# Tuning an antibody Fv against dodecin

The target is bacterial dodecin, a small flavin-binding protein.

Target sequence: MVEKTIELTGTSTSSIEEAVNVAIGRAAVTIQNLRRFRVKEIRGVVENGVVSQWHVTIDLSFVVSERVHE

Starting design: VH: EVQLLESGGGVVQPGGSLRLSCAASGFTSDISRTNWVRQAPGRGLEWVSAIFGLTGSIYYADSVKGRFTISRDNSKNTLYLQMNSLRAEDTAVYYCAKNVLEFGPGGEPVLIWYWGQGTLVTVSS VL: DIVMTQSPLSLPVTPGEPASISCRSSQSLQLVPGLTLLDWYLQKPGQSPQLLIYLVSNRFSGVPDRFSGSGSGTDFTLKISRVEAEDVGVYYCMQNLQLPVTFGQGTRLEIK

Predicted complex (target, then binder):
Amino acid sequence: MVEKTIELTGTSTSSIEEAVNVAIGRAAVTIQNLRRFRVKEIRGVVENGVVSQWHVTIDLSFVVSERVHE
Amino acid sequence: EVQLLESGGGVVQPGGSLRLSCAASGFTSDISRTNWVRQAPGRGLEWVSAIFGLTGSIYYADSVKGRFTISRDNSKNTLYLQMNSLRAEDTAVYYCAKNVLEFGPGGEPVLIWYWGQGTLVTVSS
Amino acid sequence: DIVMTQSPLSLPVTPGEPASISCRSSQSLQLVPGLTLLDWYLQKPGQSPQLLIYLVSNRFSGVPDRFSGSGSGTDFTLKISRVEAEDVGVYYCMQNLQLPVTFGQGTRLEIK
């Protein structure tokens, strides 16, 4: 079994959790066997004195079989 | 720019076989799901099969399971659809469609669908 | 399988007037809050489908802003604020939440 990792950034106007879930959800459309993630960076945009957008960068891991070749 | 080019369509008798090809070029992301989608004359769109680019997982519509086999040659960026035991109801334009996870300047994932021009398969006596 | 139902199936429209197309799914297309996997396509006569709106309401690059999408859960709408002759074709909604990917029956938009 081989575990591979990709880096991606999720965004949300609501929460850090939603930003992560949206990023993973979009990846799930194109990647099977998603396993786990690690947060690398959290950033935000401030507008009118409040957080207007969250930006969360994650490493997202998934499993690939070494014997699956085409 | 990005391109999907189908080929291999033609006329075949019921029970016959054809192999379709979909050549991909110009894509910068290899994170994708590549699909075959067909459209019978005068009808709507029907998903046929898909392969996930990174994991190699393969899925088929019930209407084609056991008769159609998807495969790929990554060295040529080409996807194949082997169609066996063809029936009249398999007559359609077959599109290659690629759902690609692309990344904006900040690393934000965006899901974009790209479609080829289609290749016609006619199954008739 | 998720069943996608469009209405109307035929939509004759006078140029310059608005058009509205409804799409209903047999189950929610929301994967998580903030992500609903519903797209809209236009198939012009003799062409392959082309993406108009992705993830409910986002216009694809080059799509005029007279096209807008809205909705949530199981109910979705594509609106054209002022129909032009180039808008003729068949419009499809599509769910990308689960396999098999499924499409609405199509709405044929025609100029009357």

The effects described here come from predicted structures rather than measurements, and real binding may differ. Numbering is sequential along each chain. Antibody residues are marked heavy or light, and all others belong to the target.

The Fv straddles a helix and the strands beside it. Light CDR1 lies along the helix from Glu18 to Val29. Heavy CDR3 bridges helix and strand, hydrogen-bonding to Thr9, with heavy Glu108 forming a salt bridge to Arg26. Heavy CDR1 and CDR2 gather around the helix end and the loop carrying Ile31 and Gln32.

Each trial is compared with the template, the best design so far.

## Trial 1

Heavy S32I/S57Q is predicted to be severely damaging. In the template, heavy Ser32 grazes Thr30 and heavy Ser57 rests against Gln32. Both replacements add bulk and may crowd these sites, but the variant has no reliable pose to show it.

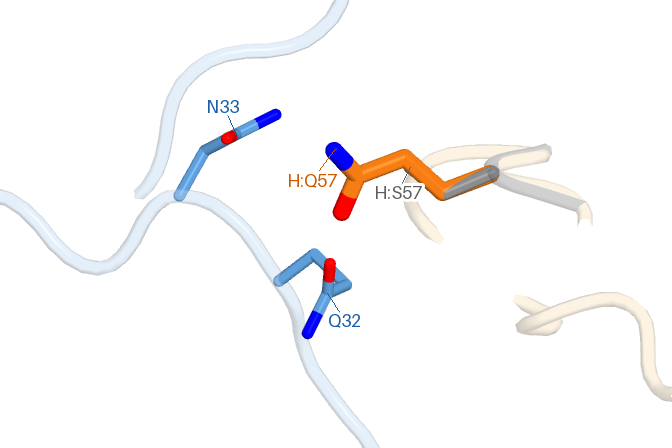
Heavy S57Q overlaid on the template's pose near Gln32 and Asn33, with the old side chain gray, the new one orange and target residues blue. Only one of the repeated predictions is pictured each time, with dashes for its possible hydrogen bonds; a bond that most other predictions lack is treated as absent in the text.

## Trial 2

Predicted affinity falls with heavy S32A and light V32G. Heavy Ala32 skims Thr30 as the serine did, while light Gly32 gives up the valine's packing on Asn21 and Val22. Losing that cover on the helix is a plausible cost, though the alanine may also contribute.

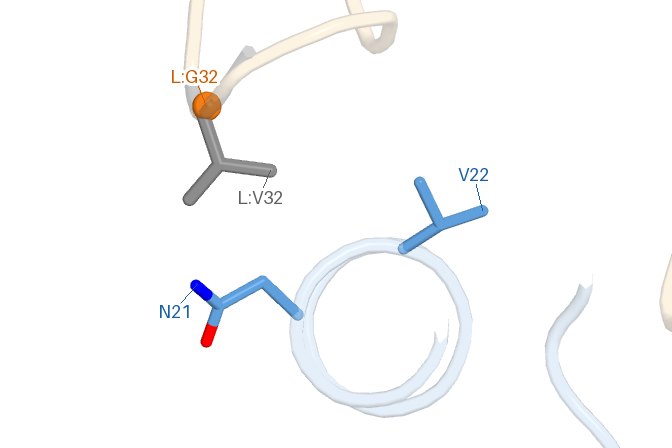
Light V32G beside target Asn21 and Val22.

## Trial 3

The calculation strongly disfavors heavy I51R with light L37F, and finds no convincing pose. Heavy Ile51 has no stable target contact, so a charge there may disturb the antibody's own packing. Light Leu37 sits on Val29, where a rigid ring might not fit.

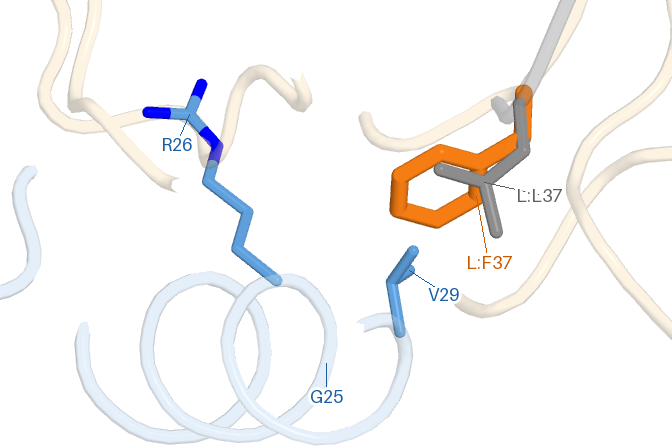
Light L37F overlaid on the template's pose near Gly25, Arg26 and Val29.

## Trial 4

Heavy L101T/E108H is predicted to be highly deleterious. The mutations shorten a side chain lying across Arg26, Ala27 and Thr30 and remove the acid paired with Arg26. Either could loosen the hold on the helix, and the variant's placement is uncertain.

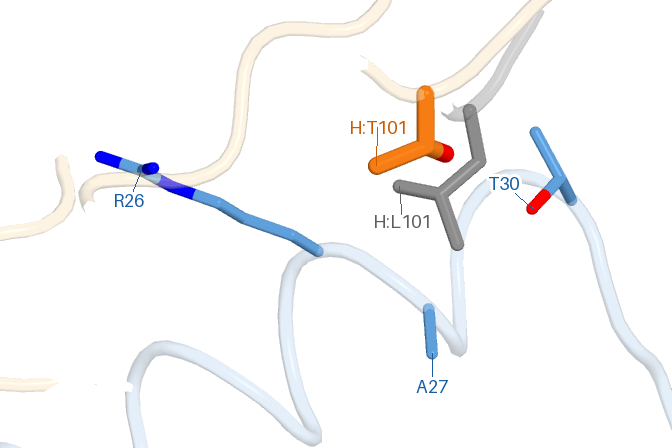
Heavy L101T overlaid on the template's pose near Arg26, Ala27 and Thr30.

## Trial 5

With heavy I51E/T55W, predicted affinity falls steeply and no dependable pose emerges. Charges of both signs have now accompanied large losses at heavy position 51, suggesting that it needs a hydrophobic residue. Tryptophan may also be too large for the spot where heavy Thr55 meets Gln32.

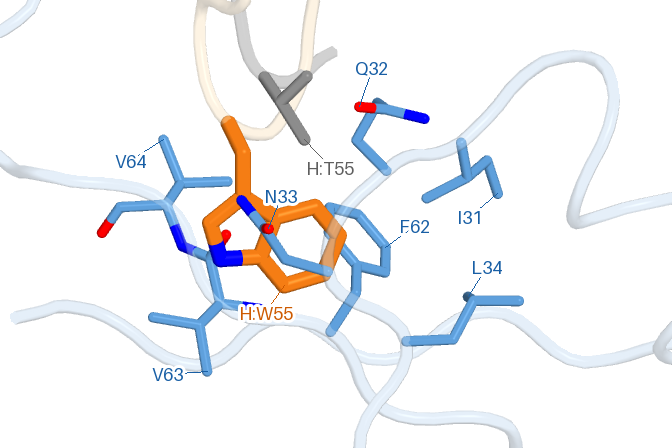
Heavy T55W overlaid on the template's pose near Gln32, Asn33 and Phe62 to Val64.

## Trial 6

Heavy N99V/V110T is predicted to be advantageous. Heavy Asn99 only brushes Val29 and Thr30, whereas the valine packs against Val29, a natural nonpolar match. Heavy Thr110 comes just within reach of Arg26, where the old valine had no lasting contact. Either may help, and both enter the template.

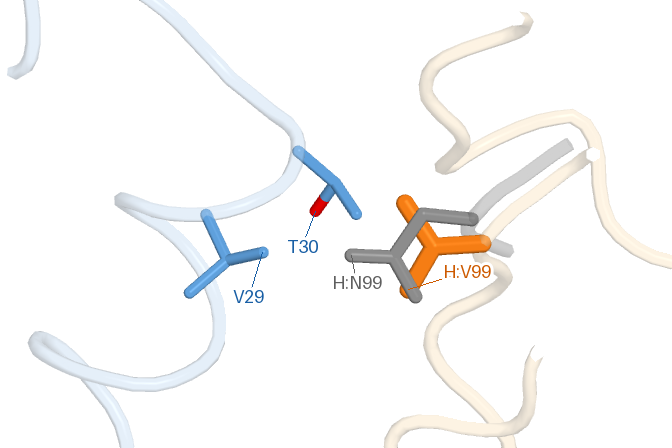
Heavy N99V beside target Val29 and Thr30.

## Trial 7

Heavy S57Y with light P33Y is disfavored by the calculation. Heavy Tyr57 extends beyond Gln32 to Asn33 and Ser65, hydrogen-bonding to Asn33, although heavy Thr55 loses its packing on Gln32. Light Tyr33 lies on Glu18 as the proline did. The broader contact does not explain the decline, which may reflect losing the proline's restraint on its loop.

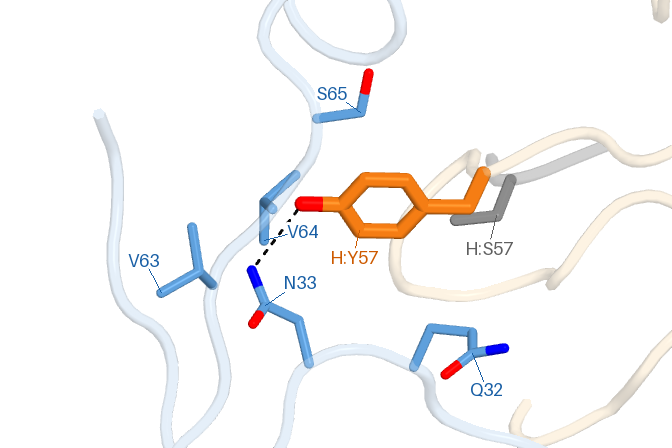
Heavy S57Y near target Gln32, Asn33 and Ser65.

## Trial 8

Predicted affinity rises with heavy I31Y/L111Q, which becomes the template. Heavy Tyr31 keeps the packing on Ile6 and Ile31, adds Phe62, and hydrogen-bonds through its backbone to Thr30. The ring seems well suited to this hydrophobic patch. Where the leucine simply packed on Arg26 and Val29, heavy Gln111 lies on Val29 and Thr30 and hydrogen-bonds to Thr30 and the Arg26 backbone.

Nearby, heavy Thr55 and heavy Ser57 gain hydrogen bonds to Gln32. Heavy Phe52 and heavy Leu54 leave Ile31, and the latter reaches Val64.

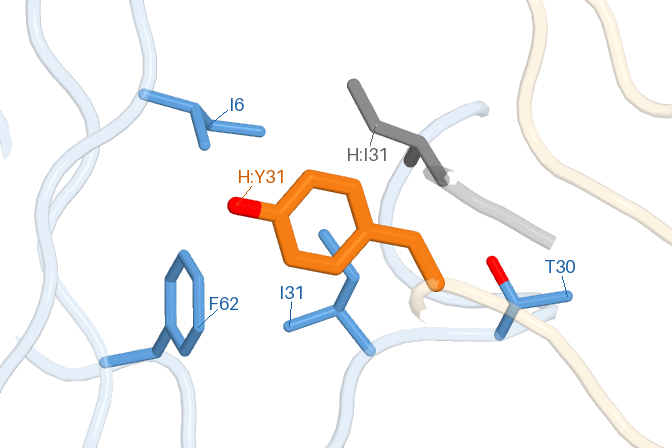
Heavy I31Y among target Ile6, Thr30, Ile31 and Phe62.

## Trial 9

Heavy V99H/Q111H is predicted to be deleterious. Heavy His99 touches both Val29 and Thr30, where the template's valine now rests on Thr30. Heavy His111 keeps only Val29, losing both of the glutamine's hydrogen bonds. The bonds from heavy Arg33 to the Val29 backbone and from heavy Glu108 to Thr11 also go. Two rings may be awkward at this helix end.

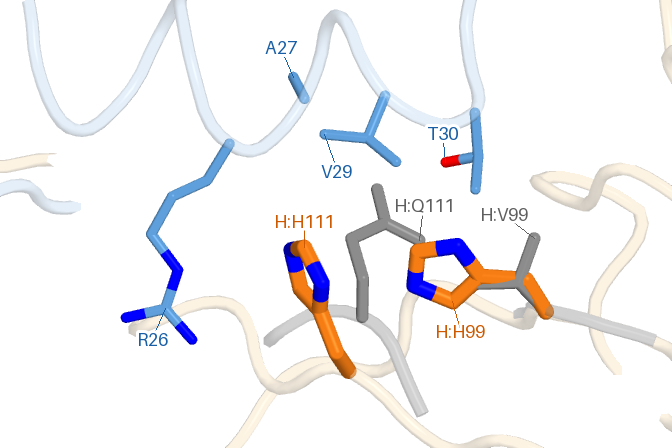
Heavy V99H/Q111H near target Arg26, Val29 and Thr30.

## Trial 10

For heavy S32G/T55D, the predicted loss of affinity is large. Heavy Gly32 still grazes Thr30 and heavy Asp55 still hydrogen-bonds to Gln32, so the direct contacts explain little. Elsewhere, heavy Gln111 lets go of Thr30 and heavy Leu54 shifts from Val64 to Ile31. All three replacements of heavy Ser32 have fared poorly, hinting that the serine supports its loop.

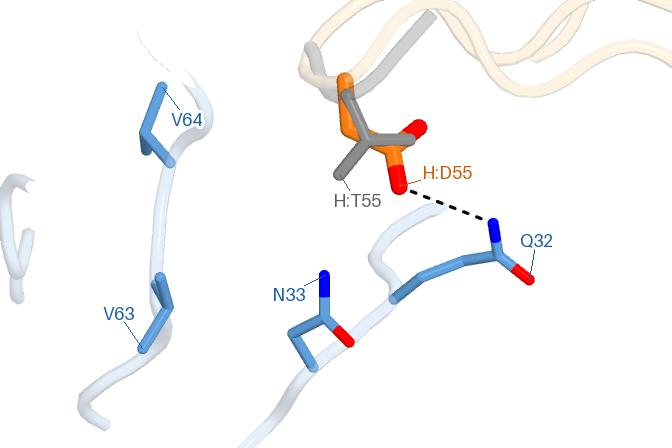
Heavy T55D near target Gln32, Asn33 and Val64.

## Trial 11

Heavy T55Q/P109D is predicted to be neutral, so the template stays. Heavy Gln55 trades the threonine's hydrogen bond for bonds to the backbone of Gln32 and Val63. Heavy Asp109 keeps the proline's contact with Leu8 and backbone bond to Arg26, loses its packing on Ala23 and Arg26, and bonds to the Thr9 backbone. Heavy Gly106 and heavy Gly107 lose their own bonds to Thr9, so gains and losses may cancel.

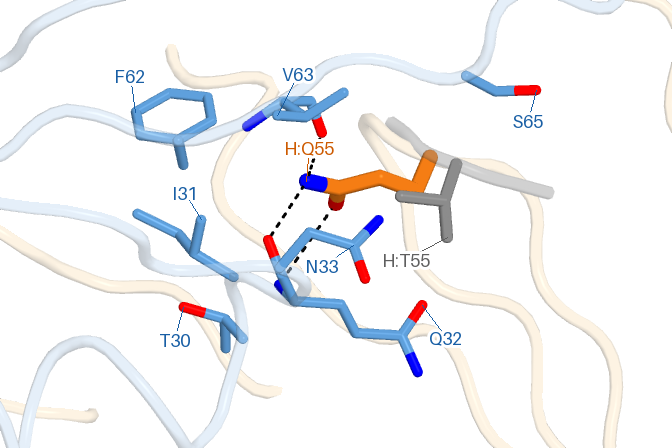
Heavy T55Q near target Gln32 and Val63.

## Trial 12

The calculation disfavors light P33I/G34P. Light Pro34 packs on Glu18 and Val22, which the glycine hardly reached, but light Ile33 draws back from Glu18 and light Val32 loses Val22. Moving the proline by one position probably reshapes the loop's fit to the helix.

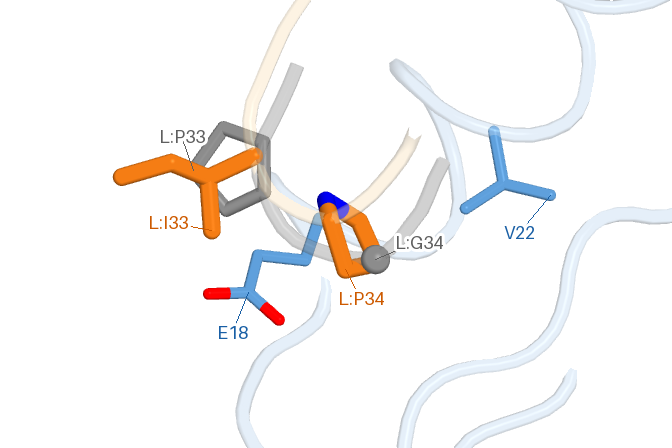
Light P33I/G34P beside target Glu18 and Val22.

## Trial 13

Heavy P109N with light N96D is predicted to be beneficial, and both are carried forward. Heavy Asn109 keeps the Leu8 contact and the backbone bond to Arg26. Unlike proline, it has a backbone NH to offer, and its main chain pairs with Thr9. Its side chain bonds to the backbone of both Thr9 and Ala23, linking strand and helix.

Heavy Phe103 gains Ile6, although heavy Tyr31 loses its bond to Thr30. Light Asp96 only skims Val29, as the asparagine did, so the new bonds are the likelier, though unproven, source of the gain.

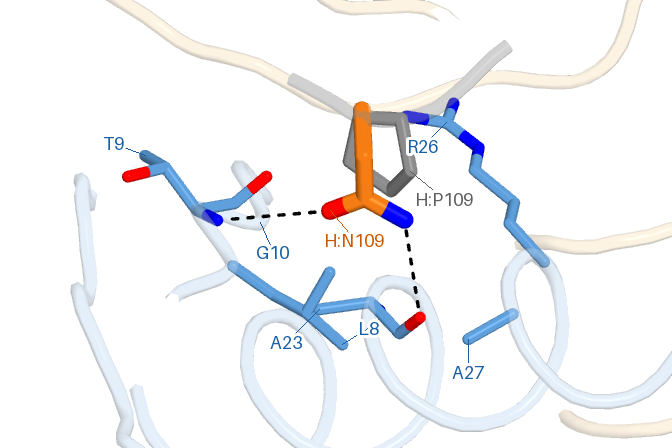
Heavy P109N among target Leu8, Thr9, Ala23 and Arg26.

## Trial 14

Heavy Y59L/G106N is predicted to be tolerated, with no clear gain, and is not kept. Heavy Leu59 drops the tyrosine's hydrogen bond to Gln32, while heavy Asn106 remains peripheral, brushing Thr9, Arg43 and now His55. The lost bond may be dispensable because Gln32 has other partners.

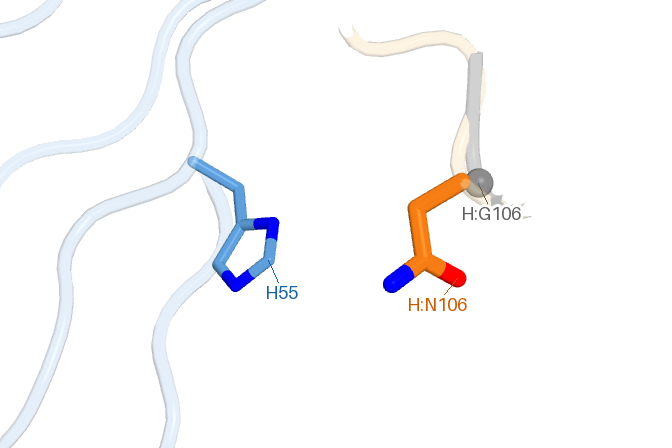
Heavy G106N near target His55.

## Trial 15

Predicted affinity falls for heavy N109H with light P33R, even though light Arg33 turns packing on Glu18 into a salt bridge. Heavy His109 retains the Thr9 and Arg26 bonds but not the one to Ala23, and heavy Phe103 comes away from Ile6 and Leu8. The salt bridge apparently cannot offset these losses and the missing proline.

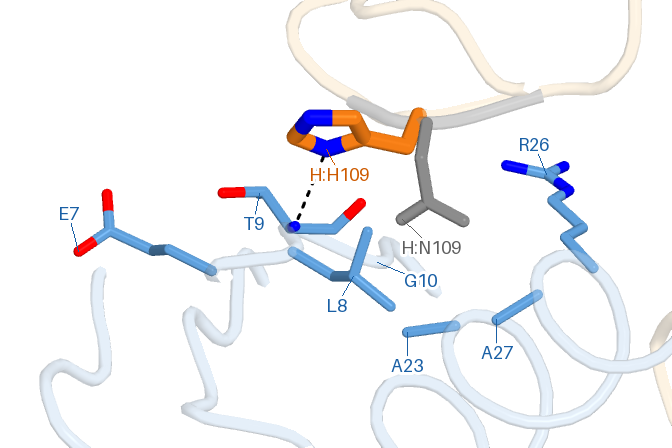
Heavy N109H among target Leu8, Thr9, Ala23 and Arg26.

## Trial 16

Heavy F52I with light L35H is predicted to be very damaging, leaving no trustworthy pose. In the template, heavy Phe52 covers Thr30 and Gln32, and light Leu35 lies over Val22, Gly25 and Arg26. Shrinking the first and making the second polar could each undo a snug fit.

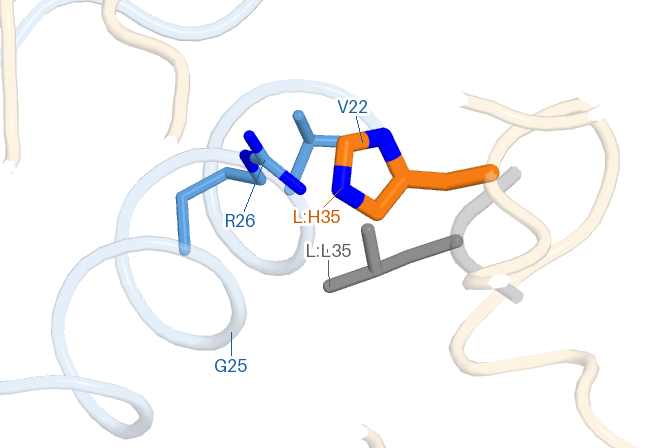
Light L35H overlaid on the template's pose near Val22, Gly25 and Arg26.

## Trial 17

Heavy F103M with light P33F is disfavored by the calculation. Heavy Met103 fails to hold Ile6 and Leu8 as the ring did, while light Phe33 simply takes over the packing on Glu18. Heavy Gln111 regains hydrogen bonds to Arg26 and Thr30, but heavy Asn109 loses Ala23, and heavy Val99 and light Leu37 leave Val29. Reduced hydrophobic packing and the missing proline are both plausible costs.

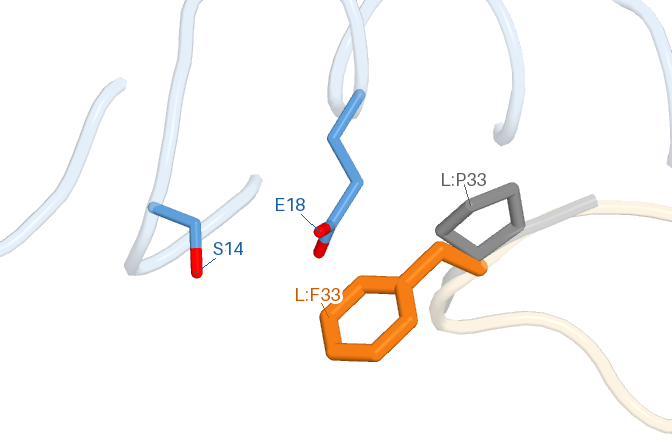
Light P33F near target Ser14 and Glu18.

## What the target wants

The best design comes from trial 13 and carries heavy I31Y/N99V/P109N/V110T/L111Q and light N96D. Its predicted affinity is far above that of the starting design, and its interface is modelled with confidence.

Final design: VH: EVQLLESGGGVVQPGGSLRLSCAASGFTSDYSRTNWVRQAPGRGLEWVSAIFGLTGSIYYADSVKGRFTISRDNSKNTLYLQMNSLRAEDTAVYYCAKVVLEFGPGGENTQIWYWGQGTLVTVSS VL: DIVMTQSPLSLPVTPGEPASISCRSSQSLQLVPGLTLLDWYLQKPGQSPQLLIYLVSNRFSGVPDRFSGSGSGTDFTLKISRVEAEDVGVYYCMQDLQLPVTFGQGTRLEIK

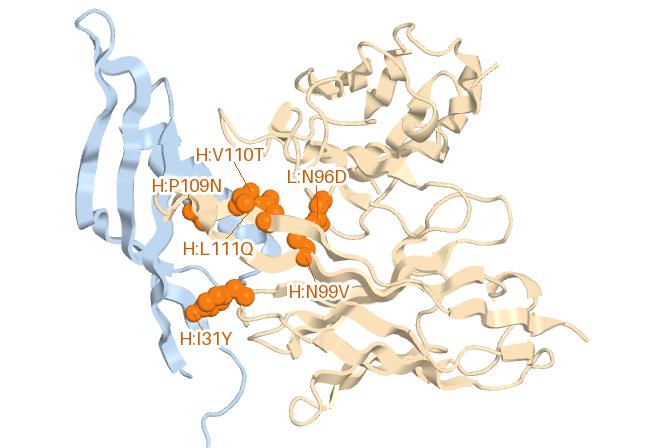
The final complex, with the target pale blue, the binder pale orange and side chains that differ from the start as orange spheres.

Because every trial pairs two mutations, individual preferences remain inferences. The predictions favor aromatic cover on the hydrophobic strand surface, with heavy Tyr31 on Ile6, Ile31 and Phe62, and heavy Phe103 on Ile6 and Leu8. Along the helix they favor aliphatic side chains: light Val32, light Leu35, light Leu37 and heavy Val99. Heavy Phe52 covers Thr30 and Gln32, and heavy Gln111 rests on Arg26 and Val29.

The favored polar contacts are an acid at heavy 108 for Arg26, a compact amide at heavy 109 linking Thr9 to Ala23, heavy Arg33 at the Val29 backbone, and small hydroxyl side chains at heavy 55 and 57 for Gln32. Heavy 59 and 106 appear more forgiving.

The predictions argue against replacing light Pro33 or heavy Ser32, placing a charge at heavy 51, or crowding the helix end with histidines. Extra contacts do not appear to pay when the same variant loses a residue that may hold a loop in shape.